Substitutions in a minibinder against an antibiotic biosynthesis monooxygenase

The target is an antibiotic biosynthesis monooxygenase from Desulfovibrionaceae.

Target sequence: MIIVNATMQAATGKEKELEEILLELVKGTATEEGAVEYRLHKFADATGKYRFYEKFKDQKAFDFHCETDHFKTLFSKLGPLLAEEAVLDKLELIDSIPESK

Starting binder sequence: MWRTIRRLLRRIRRVLRRSRLSRAEGERLAYRMIERARRRHGLSSSDLAWAKLSAEVIAQKENPPDDQ

In silico complex, binder last:
């Protein structure tokens, strides 16, 4: 299981455009057999700041994700929209509560 | 490998900051540095994708838009 957070800050005036591209990434990722979880969040206390919480079956699935046409097309549009470098954090699950229905 | 990417990006940042390159030239140099690291360390497709995105943003911040 590969678990990552990806955090992105929109450049001033690019918030709507960034969000639209990130939403399209969610739609494309939903088609991937190896994508277990792919949740887009907006920071409640920050303007234009977003975070993906992502789970993939394994490293091969994560690499496949980055090789898809939808990822490559949408990812190529991100650079000009960002105020700063995106932050990617690899995570390990230590514990969790059961997911409710 | 994760530490390798962070070190690579830190080095790219320093090189581009000290350069007299345009944004486009900075991106090309950063891409060459990333490709060299891929050959040396065997970077994954995910590492490459995120490193390239970071390099674009670095060049945006460190190098002026082209046109003389």
């Amino acid at each position: 299981m590969i678990i990552v957070n990806a955090t992105m800050q929109a450049a001033t005036g690019k918030e709507k455009e960034l969000e639209e591209i990130l939403l399209e990434l969610v739609k494309g990722t939903a088609t991937e057999e190896g994508a277990v979880e792919y949740r887009l969040h907006k920071f409640a206390d920050a303007t234009g700041k977003y975070r993906f919480y992502e789970k993939f079956k394994d490293q091969k699935a994560f690499d496949f994700h980055c090789e898809t046409d939808h990822f490559k097309t949408l990812f190529s549009k991100l650079g000009p929209l960002l105020a700063e470098e995106a932050v990617l954090d690899k995570l390990e699950l230590i514990d969790s509560i059961p997911e409710s229905k | 490998m994760w530490r390798t990417i962070r070190r690579l990006l830190r080095r790219i940042r320093r090189v581009l900051r000290r350069s007299r390159l345009s944004r486009a030239e900075g991106e090309r140099l950063a891409y060459r540095m990333i490709e060299r690291a891929r050959r040396r360390h065997g970077l994954s497709s995910s590492d490459l994708a995120w490193a390239k995105l970071s390099a674009e943003v670095i060049a945006q911040k460190e190098n002026p838009p082209d046109d003389q």

All complex structures here are predicted, and each effect on binding is computed from them rather than measured.

1. Leu53Gln, Ile58Ala and Gln60Asn alter helix 3 of the starting binder, which serves as the reference. Leu53 lies against target Phe75, Leu78 and Leu82, Ile58 meets target Glu85, and Gln60 hydrogen-bonds to the target's Gly79 backbone. The candidate comes out far behind in the prediction. It finds no reliable placement, plausibly because a polar amide suits Leu53's hydrophobic surroundings poorly.

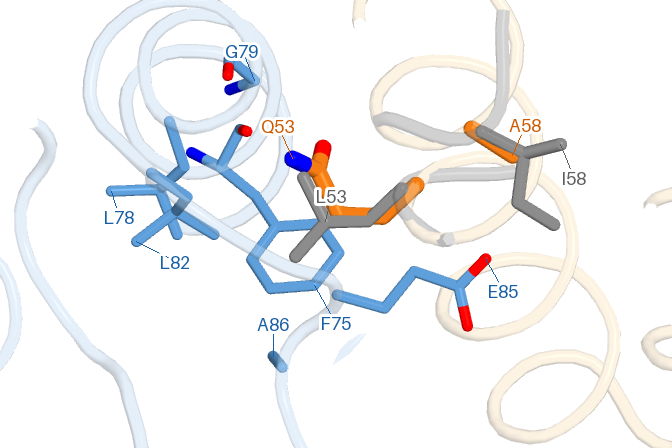
Leu53Gln and Ile58Ala near target Phe75, Leu78, Leu82 and Glu85, with old side chains gray, new ones orange and target residues blue. The close-ups each come from a single predicted structure, whose polar contacts are dashed; the text follows the consensus of the predictions, so the two can differ.

2. Ser45Arg, Ser46Val and Ser54His replace three serines of helix 3. Ser45 hydrogen-bonds to target Glu67 and Ser46 to target Gln59 and Asp63, while Ser54 grazes target Glu85. The predicted effect is strongly negative. The binder's position becomes uncertain, and crowding by valine or histidine is one possible cause.

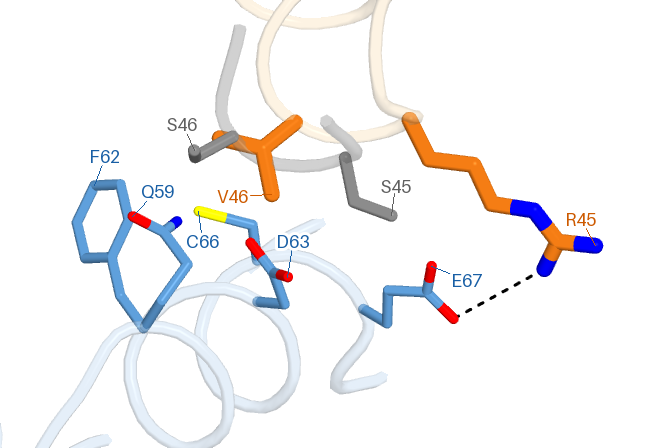
Ser46Val and Ser45Arg beside target Gln59, Phe62, Asp63 and Glu67.

3. Ser45Pro, Glu56Ser and Gln60His span helix 3. Ser45 rests on target Asp63 and Glu67, Glu56 skims target Gly79, and Gln60 bonds to that glycine's backbone. The candidate comes out about level in the prediction and is not kept. Pro45 retains the packing without the hydrogen bond, His60 meets target Pro80, and binder Val57 reaches target Gly79. Added packing may offset the lost bonds.

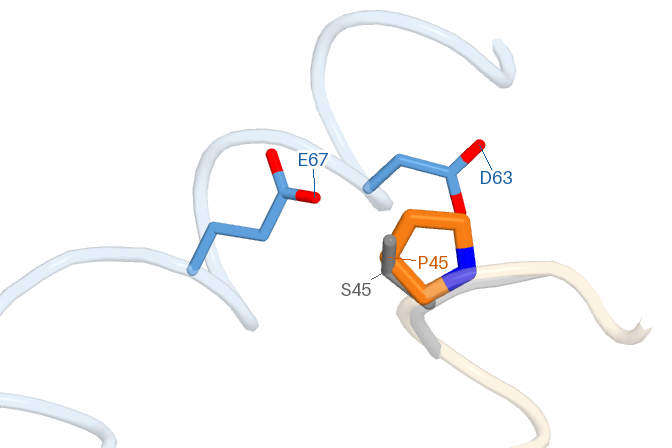
Ser45Pro beside target Asp63 and Glu67.

4. Leu9His and Arg13Asn in helix 1 accompany Ser45Met. Leu9 brushes target Glu85, Arg13 forms a salt bridge with it, and Ser45 contacts target Asp63 and Glu67. By the model, this candidate is much less likely to bind. No dependable complex emerges, perhaps partly because methionine puts a long nonpolar chain beside two acids.

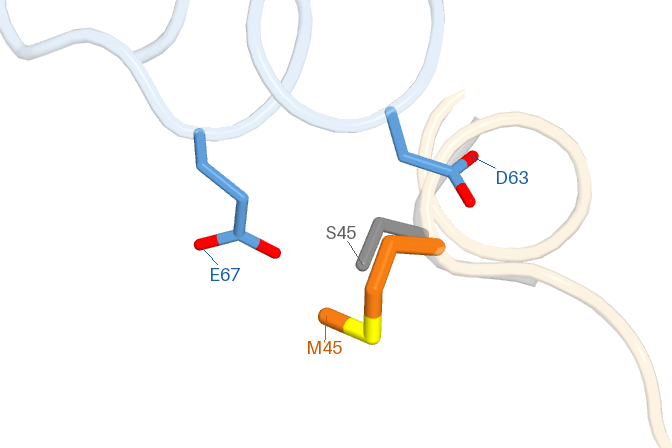
Ser45Met beside target Asp63 and Glu67.

5. Leu9Asp comes with Ala49Leu and Val57Ala in helix 3. Leu9 borders target Glu85, Ala49 sits against target Cys66 and Phe71, and Val57 covers target Leu82, Glu84 and Glu85. The prediction puts the candidate far behind, with no settled binding mode. Charge repulsion at 9, crowding at 49 and lost packing at 57 could each contribute.

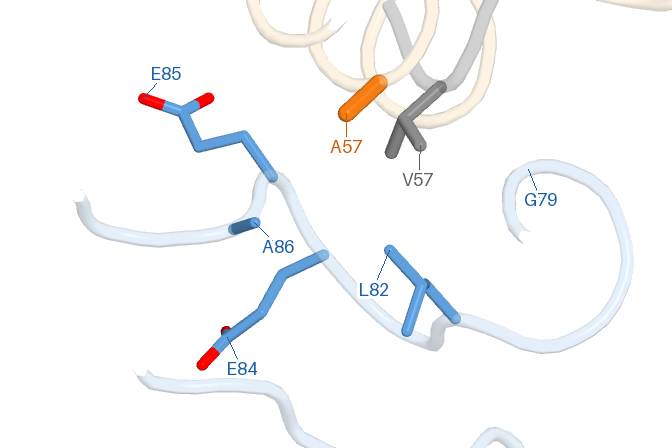
Val57Ala near target Leu82, Glu84 and Glu85.

6. This candidate carries Ile34Val, Ser54Ala, Glu56Pro and Asn63Val. Ile34 in helix 2 and Asn63 in a loop have no lasting target partners, while Ser54 and Glu56 lightly touch target Glu85 and Gly79, respectively. The predicted effect is large and negative. Placement is unreliable, probably because proline interrupts the backbone hydrogen bonding within helix 3.

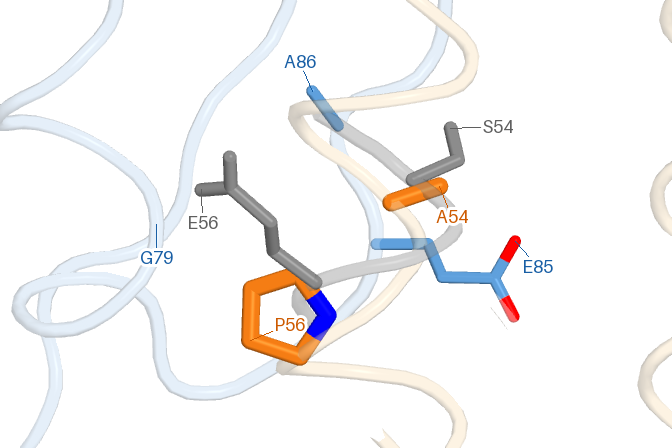
Glu56Pro and Ser54Ala near target Gly79, Glu85 and Ala86.

7. Arg6Phe in helix 1 joins Ser46Thr, Ser54Ala and Gln60Phe. Arg6 grazes target Leu88 and Ser54 target Glu85. Ser46 hydrogen-bonds to target Gln59 and Asp63, and Gln60 to target Gly79. Binding is much less likely, by the model. Without a trustworthy complex the cause stays open, though threonine, branched like valine, may fit poorly at 46.

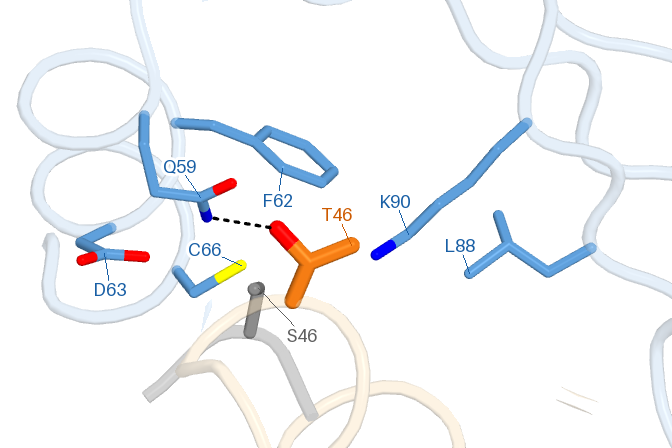
Ser46Thr near target Gln59, Phe62 and Asp63.

8. Trp50Leu, Leu53Tyr and Ile58Asn fall in helix 3. Trp50 lies among target Ala6, Phe75, Ala86 and Leu88, Leu53 on target Phe75, Leu78 and Leu82, and Ile58 on target Glu85. The candidate falls far behind in the prediction and has no clear docking position. Leucine may underfill one hydrophobic site while tyrosine overfills the next.

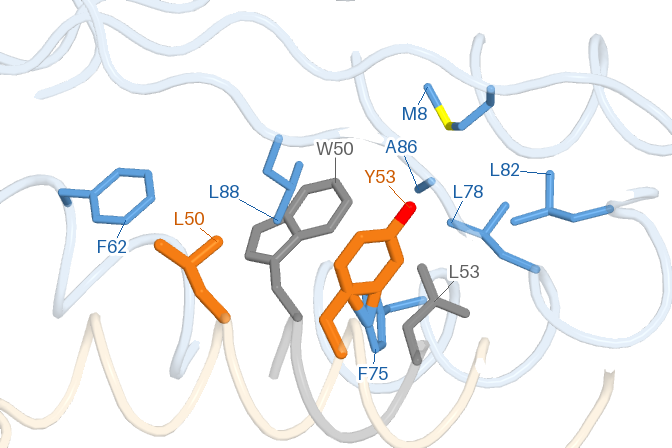
Leu53Tyr and Trp50Leu among target Phe75, Leu78, Leu82 and Leu88.

9. Ser45Asp, Ser54Ala and Glu56Phe replace a hydrogen-bond partner of target Glu67 and two marginal neighbours of target Glu85 and Gly79. The predicted effect is sharply negative. No convincing arrangement forms, and repulsion between Asp45 and the target's Asp63 and Glu67 is a reasonable suspect.

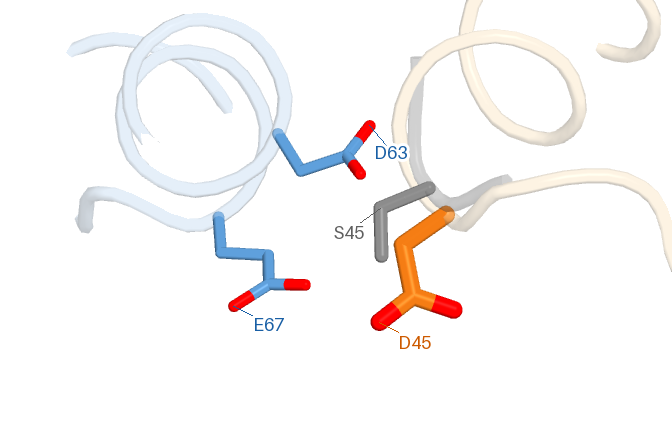
Ser45Asp beside target Asp63 and Glu67, with the candidate overlaid on the reference pose.

10. Ser45Asp now accompanies Trp50Phe and Gln60Pro. Ser45 bonds to target Glu67, Trp50 fills the space by target Phe75 and Leu88, and Gln60 bonds to target Gly79. The model finds this candidate far less likely to bind and cannot place it securely. The same repulsion may be compounded by proline distorting the end of helix 3.

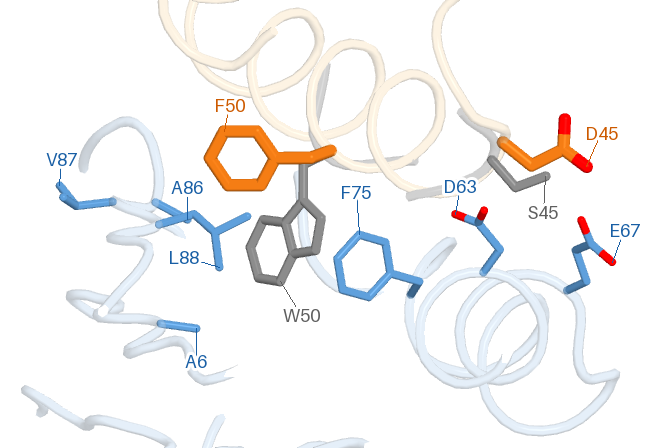
Trp50Phe and Ser45Asp overlaid on the reference pose, near target Asp63, Glu67, Phe75 and Leu88.

11. Trp2Ser, in the N-terminal loop, joins Ser45Pro and Ser54Asn. Trp2 leans on target Leu88 and Lys90, Ser45 contacts target Asp63 and Glu67, and Ser54 grazes target Glu85. The candidate comes out ahead in the prediction and becomes the reference. Asn54 packs against target Glu85 and hydrogen-bonds to the target's Ala86 backbone. Ser2 makes no lasting contact, but binder Met1 now pairs backbone to backbone with target Leu88. Pro45 keeps the packing, while binder Ser46 loses its hydrogen bonds. The new bonds to the target backbone plausibly outweigh those losses, though no substitution is tested alone.

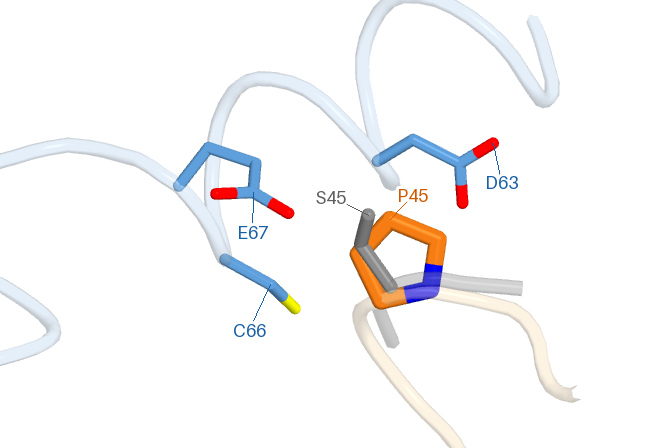
Ser45Pro near target Asp63, Cys66 and Glu67.

12. The substitutions are Glu56Ser, Ile58His and Asn63Leu. In this reference Glu56 rests on target Gly79 and Ile58 on target Glu85, while Asn63 has no regular partner. The predicted effect is positive, and all three pass into the reference. His58 both packs against and hydrogen-bonds to target Glu85, which loses its contacts with binder Arg13 and Val57. Val57 gains target Gly79, binder Gln60 trades its hydrogen bond for contact with target Pro80, and binder Lys61 bonds to the target's Ala83 backbone. A polar ring at 58 may suit the neighbouring carboxylate better than isoleucine does.

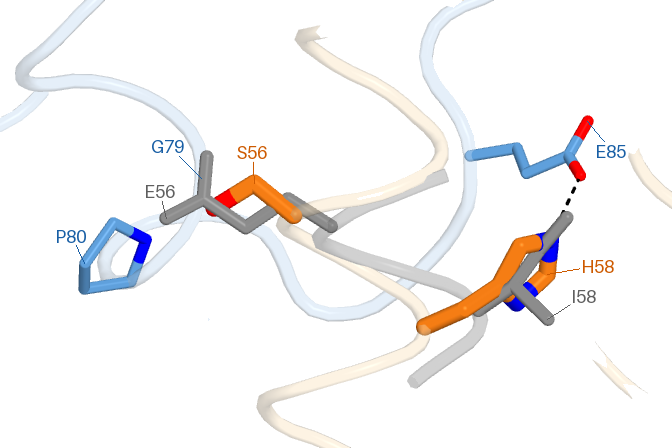
Glu56Ser and Ile58His near target Gly79, Pro80 and Glu85.

13. Pro45Asn, Ala49Leu and Asn54His come together. Pro45 meets target Asp63 and Glu67, Ala49 faces target Phe71 and Phe75, and Asn54 bonds to target Ala86. In the prediction the candidate trails far behind, without a dependable pose. Leucine may be too bulky for the gap beside the aromatic rings, and histidine may not reproduce asparagine's bond.

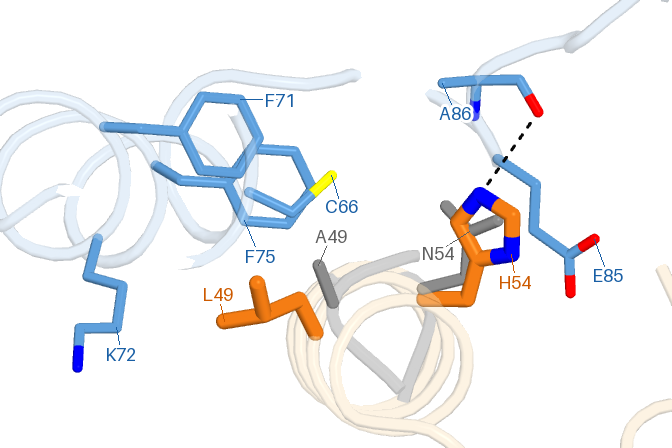
Ala49Leu and Asn54His near target Phe71, Phe75, Glu85 and Ala86.

14. This candidate combines Leu9Tyr, Pro45Arg and Leu53Met. Leu9 brushes target Glu85, Pro45 meets target Asp63 and Glu67, and Leu53 covers target Phe75, Leu78 and Leu82. It is less likely to bind, by the model. Yet Tyr9 lies against target Glu85, Arg45 forms salt bridges with both neighbouring acids, and Met53 keeps leucine's partners. Binder Met1 exchanges its pairing with target Leu88 for a bond to target Asp89, and binder Gln60 leaves target Pro80. These losses may matter, but the contacts give no clear explanation.

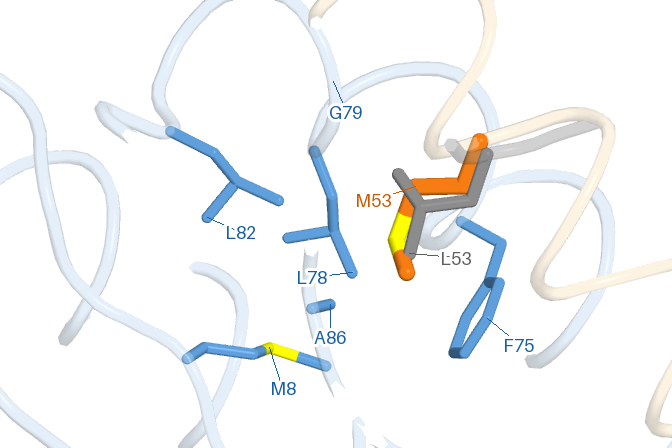
Leu53Met among target Phe75, Leu78 and Leu82.

15. Pro45Ala, Asn54Leu and Lys61Gln run the length of helix 3. Pro45 touches target Asp63 and Glu67, while Asn54 and Lys61 bond to the target backbone at Ala86 and Ala83. The predicted effect is heavily negative. Ala45 and Leu54 still pack, but Gln61 hardly reaches the target. Both hydrogen bonds vanish, as does binder Met1's bond to target Leu88, suggesting that packing cannot replace them.

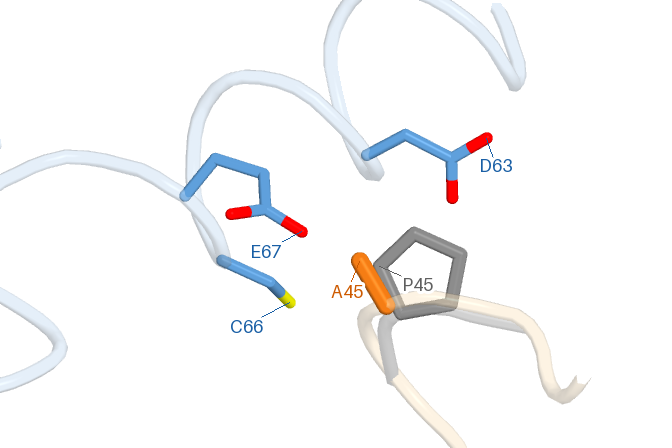
Pro45Ala near target Asp63, Cys66 and Glu67.

16. Leu9Lys and Pro45Lys accompany Val57Thr. Leu9 skims target Glu85, Pro45 meets target Asp63 and Glu67, and Val57 sits on target Gly79, Leu82 and Glu84. By the model, binding becomes far less likely. The lysines nevertheless form salt bridges with target Glu85 and Glu67, and Thr57 bonds to the target's Gly79 backbone. Burying a hydroxyl may cost more than it returns, and binder Met1 again loses its bond to target Leu88.

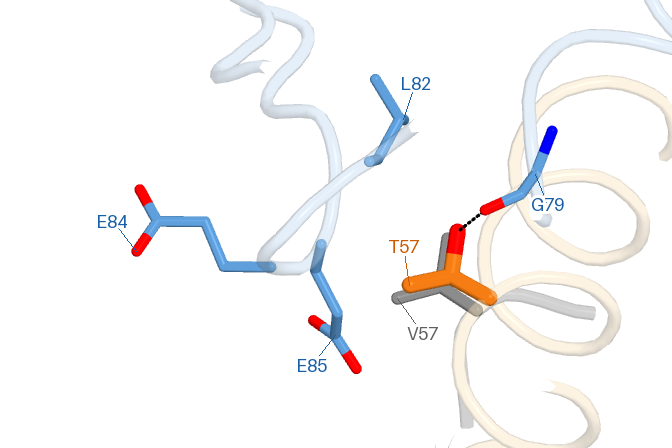
Val57Thr near target Gly79, Leu82 and Glu84.

17. Ser46Asp, Asn54Asp and Val57Leu alter helix 3. Ser46 touches target Phe62, Asn54 target Glu85 and Ala86, and Val57 target Gly79, Leu82 and Glu84. The prediction leaves the candidate far behind, its placement unresolved. The new carboxylates are probably repelled by this acidic surface, and leucine may crowd valine's site.

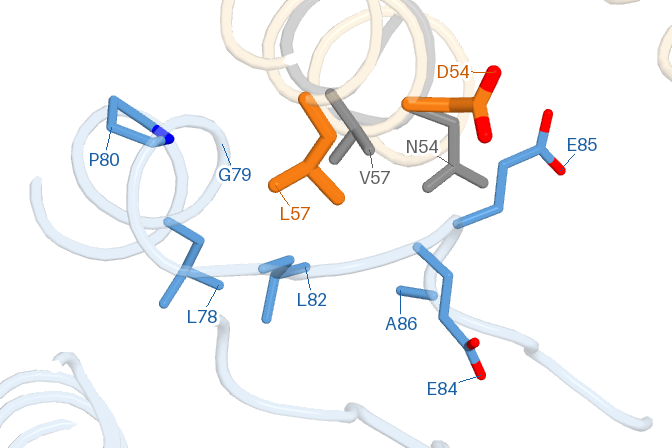
Val57Leu and Asn54Asp overlaid on the reference pose, near target Leu82, Glu84, Glu85 and Ala86.

18. Arg20Gly and Ser22Leu, in a loop without persistent target contacts, join Trp50Met and Gln60His. Trp50 lies among target Ala6, Met8, Phe75, Ala86 and Leu88, and Gln60 against target Pro80. This candidate is more likely to bind, by the model, and becomes the reference. Met50 gives up target Ala6 and Met8, keeps the other partners and adds target Val87, while His60 stays on target Pro80. Flexible methionine may follow this surface better, although the other substitutions could share the credit.

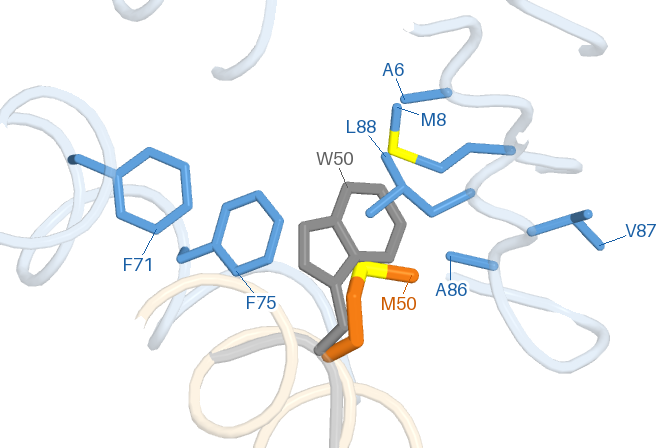
Trp50Met among target Ala6, Met8, Phe75, Ala86, Val87 and Leu88.

19. Leu53Ser, Asn54His, His60Trp and Lys61Met all lie in helix 3. Leu53 contacts target Phe75, Leu78, Leu82 and Ala86, His60 meets target Pro80, and Asn54 and Lys61 bond to the target backbone. A large negative effect is predicted. No credible complex remains, probably because hydrophobic bulk and hydrogen-bonding partners are removed together.

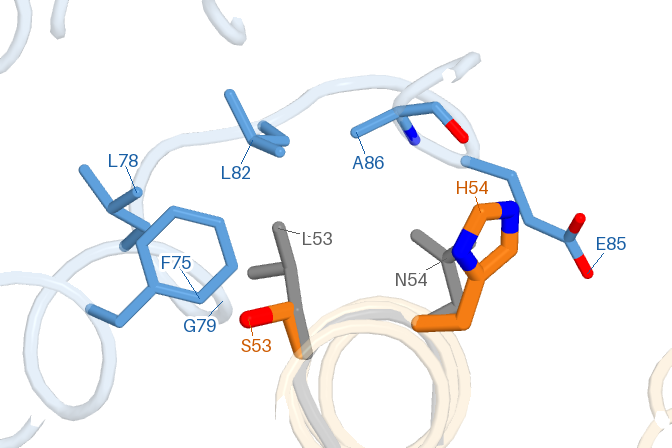
Leu53Ser and Asn54His overlaid on the reference pose, near target Phe75, Leu78, Leu82 and Glu85.

Candidate 18 is the best overall, far ahead of the start in the prediction and with a confidently modelled interface. It carries Trp2Ser, Arg20Gly, Ser22Leu, Ser45Pro, Trp50Met, Ser54Asn, Glu56Ser, Ile58His, Gln60His and Asn63Leu.

Final binder sequence: MSRTIRRLLRRIRRVLRRSGLLRAEGERLAYRMIERARRRHGLSPSDLAMAKLNASVHAHKELPPDDQ

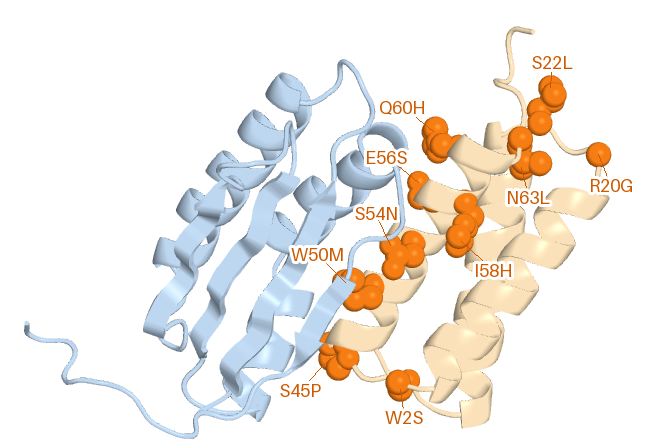
The whole final complex, with the target pale blue, the binder pale orange and side chains that differ from the start as orange spheres.

The predictions favor a binder whose third helix lays a closely fitted nonpolar face on target Phe71, Phe75, Leu78, Leu82 and Leu88. That face has small alanine at 49, flexible methionine at 50, leucine at 53 and valine at 57. At the helix's start, compact Pro45 and Ser46 meet target Phe62, Asp63 and Glu67.

Around this core, the predictions favor hydrogen bonds to the target's loop and strand: binder Asn54, Lys61 and Met1 to the backbone of target Ala86, Ala83 and Leu88, respectively, and binder His58 to target Glu85.

They disfavor candidates with acids at binder positions 9, 45, 46 or 54, extra bulk at 46 or 49, polar residues at 53 or 57, or proline later in helix 3. Added salt bridges are not enough to put a candidate ahead, even on this acidic surface. Because substitutions always come in groups, each of these preferences is an inference.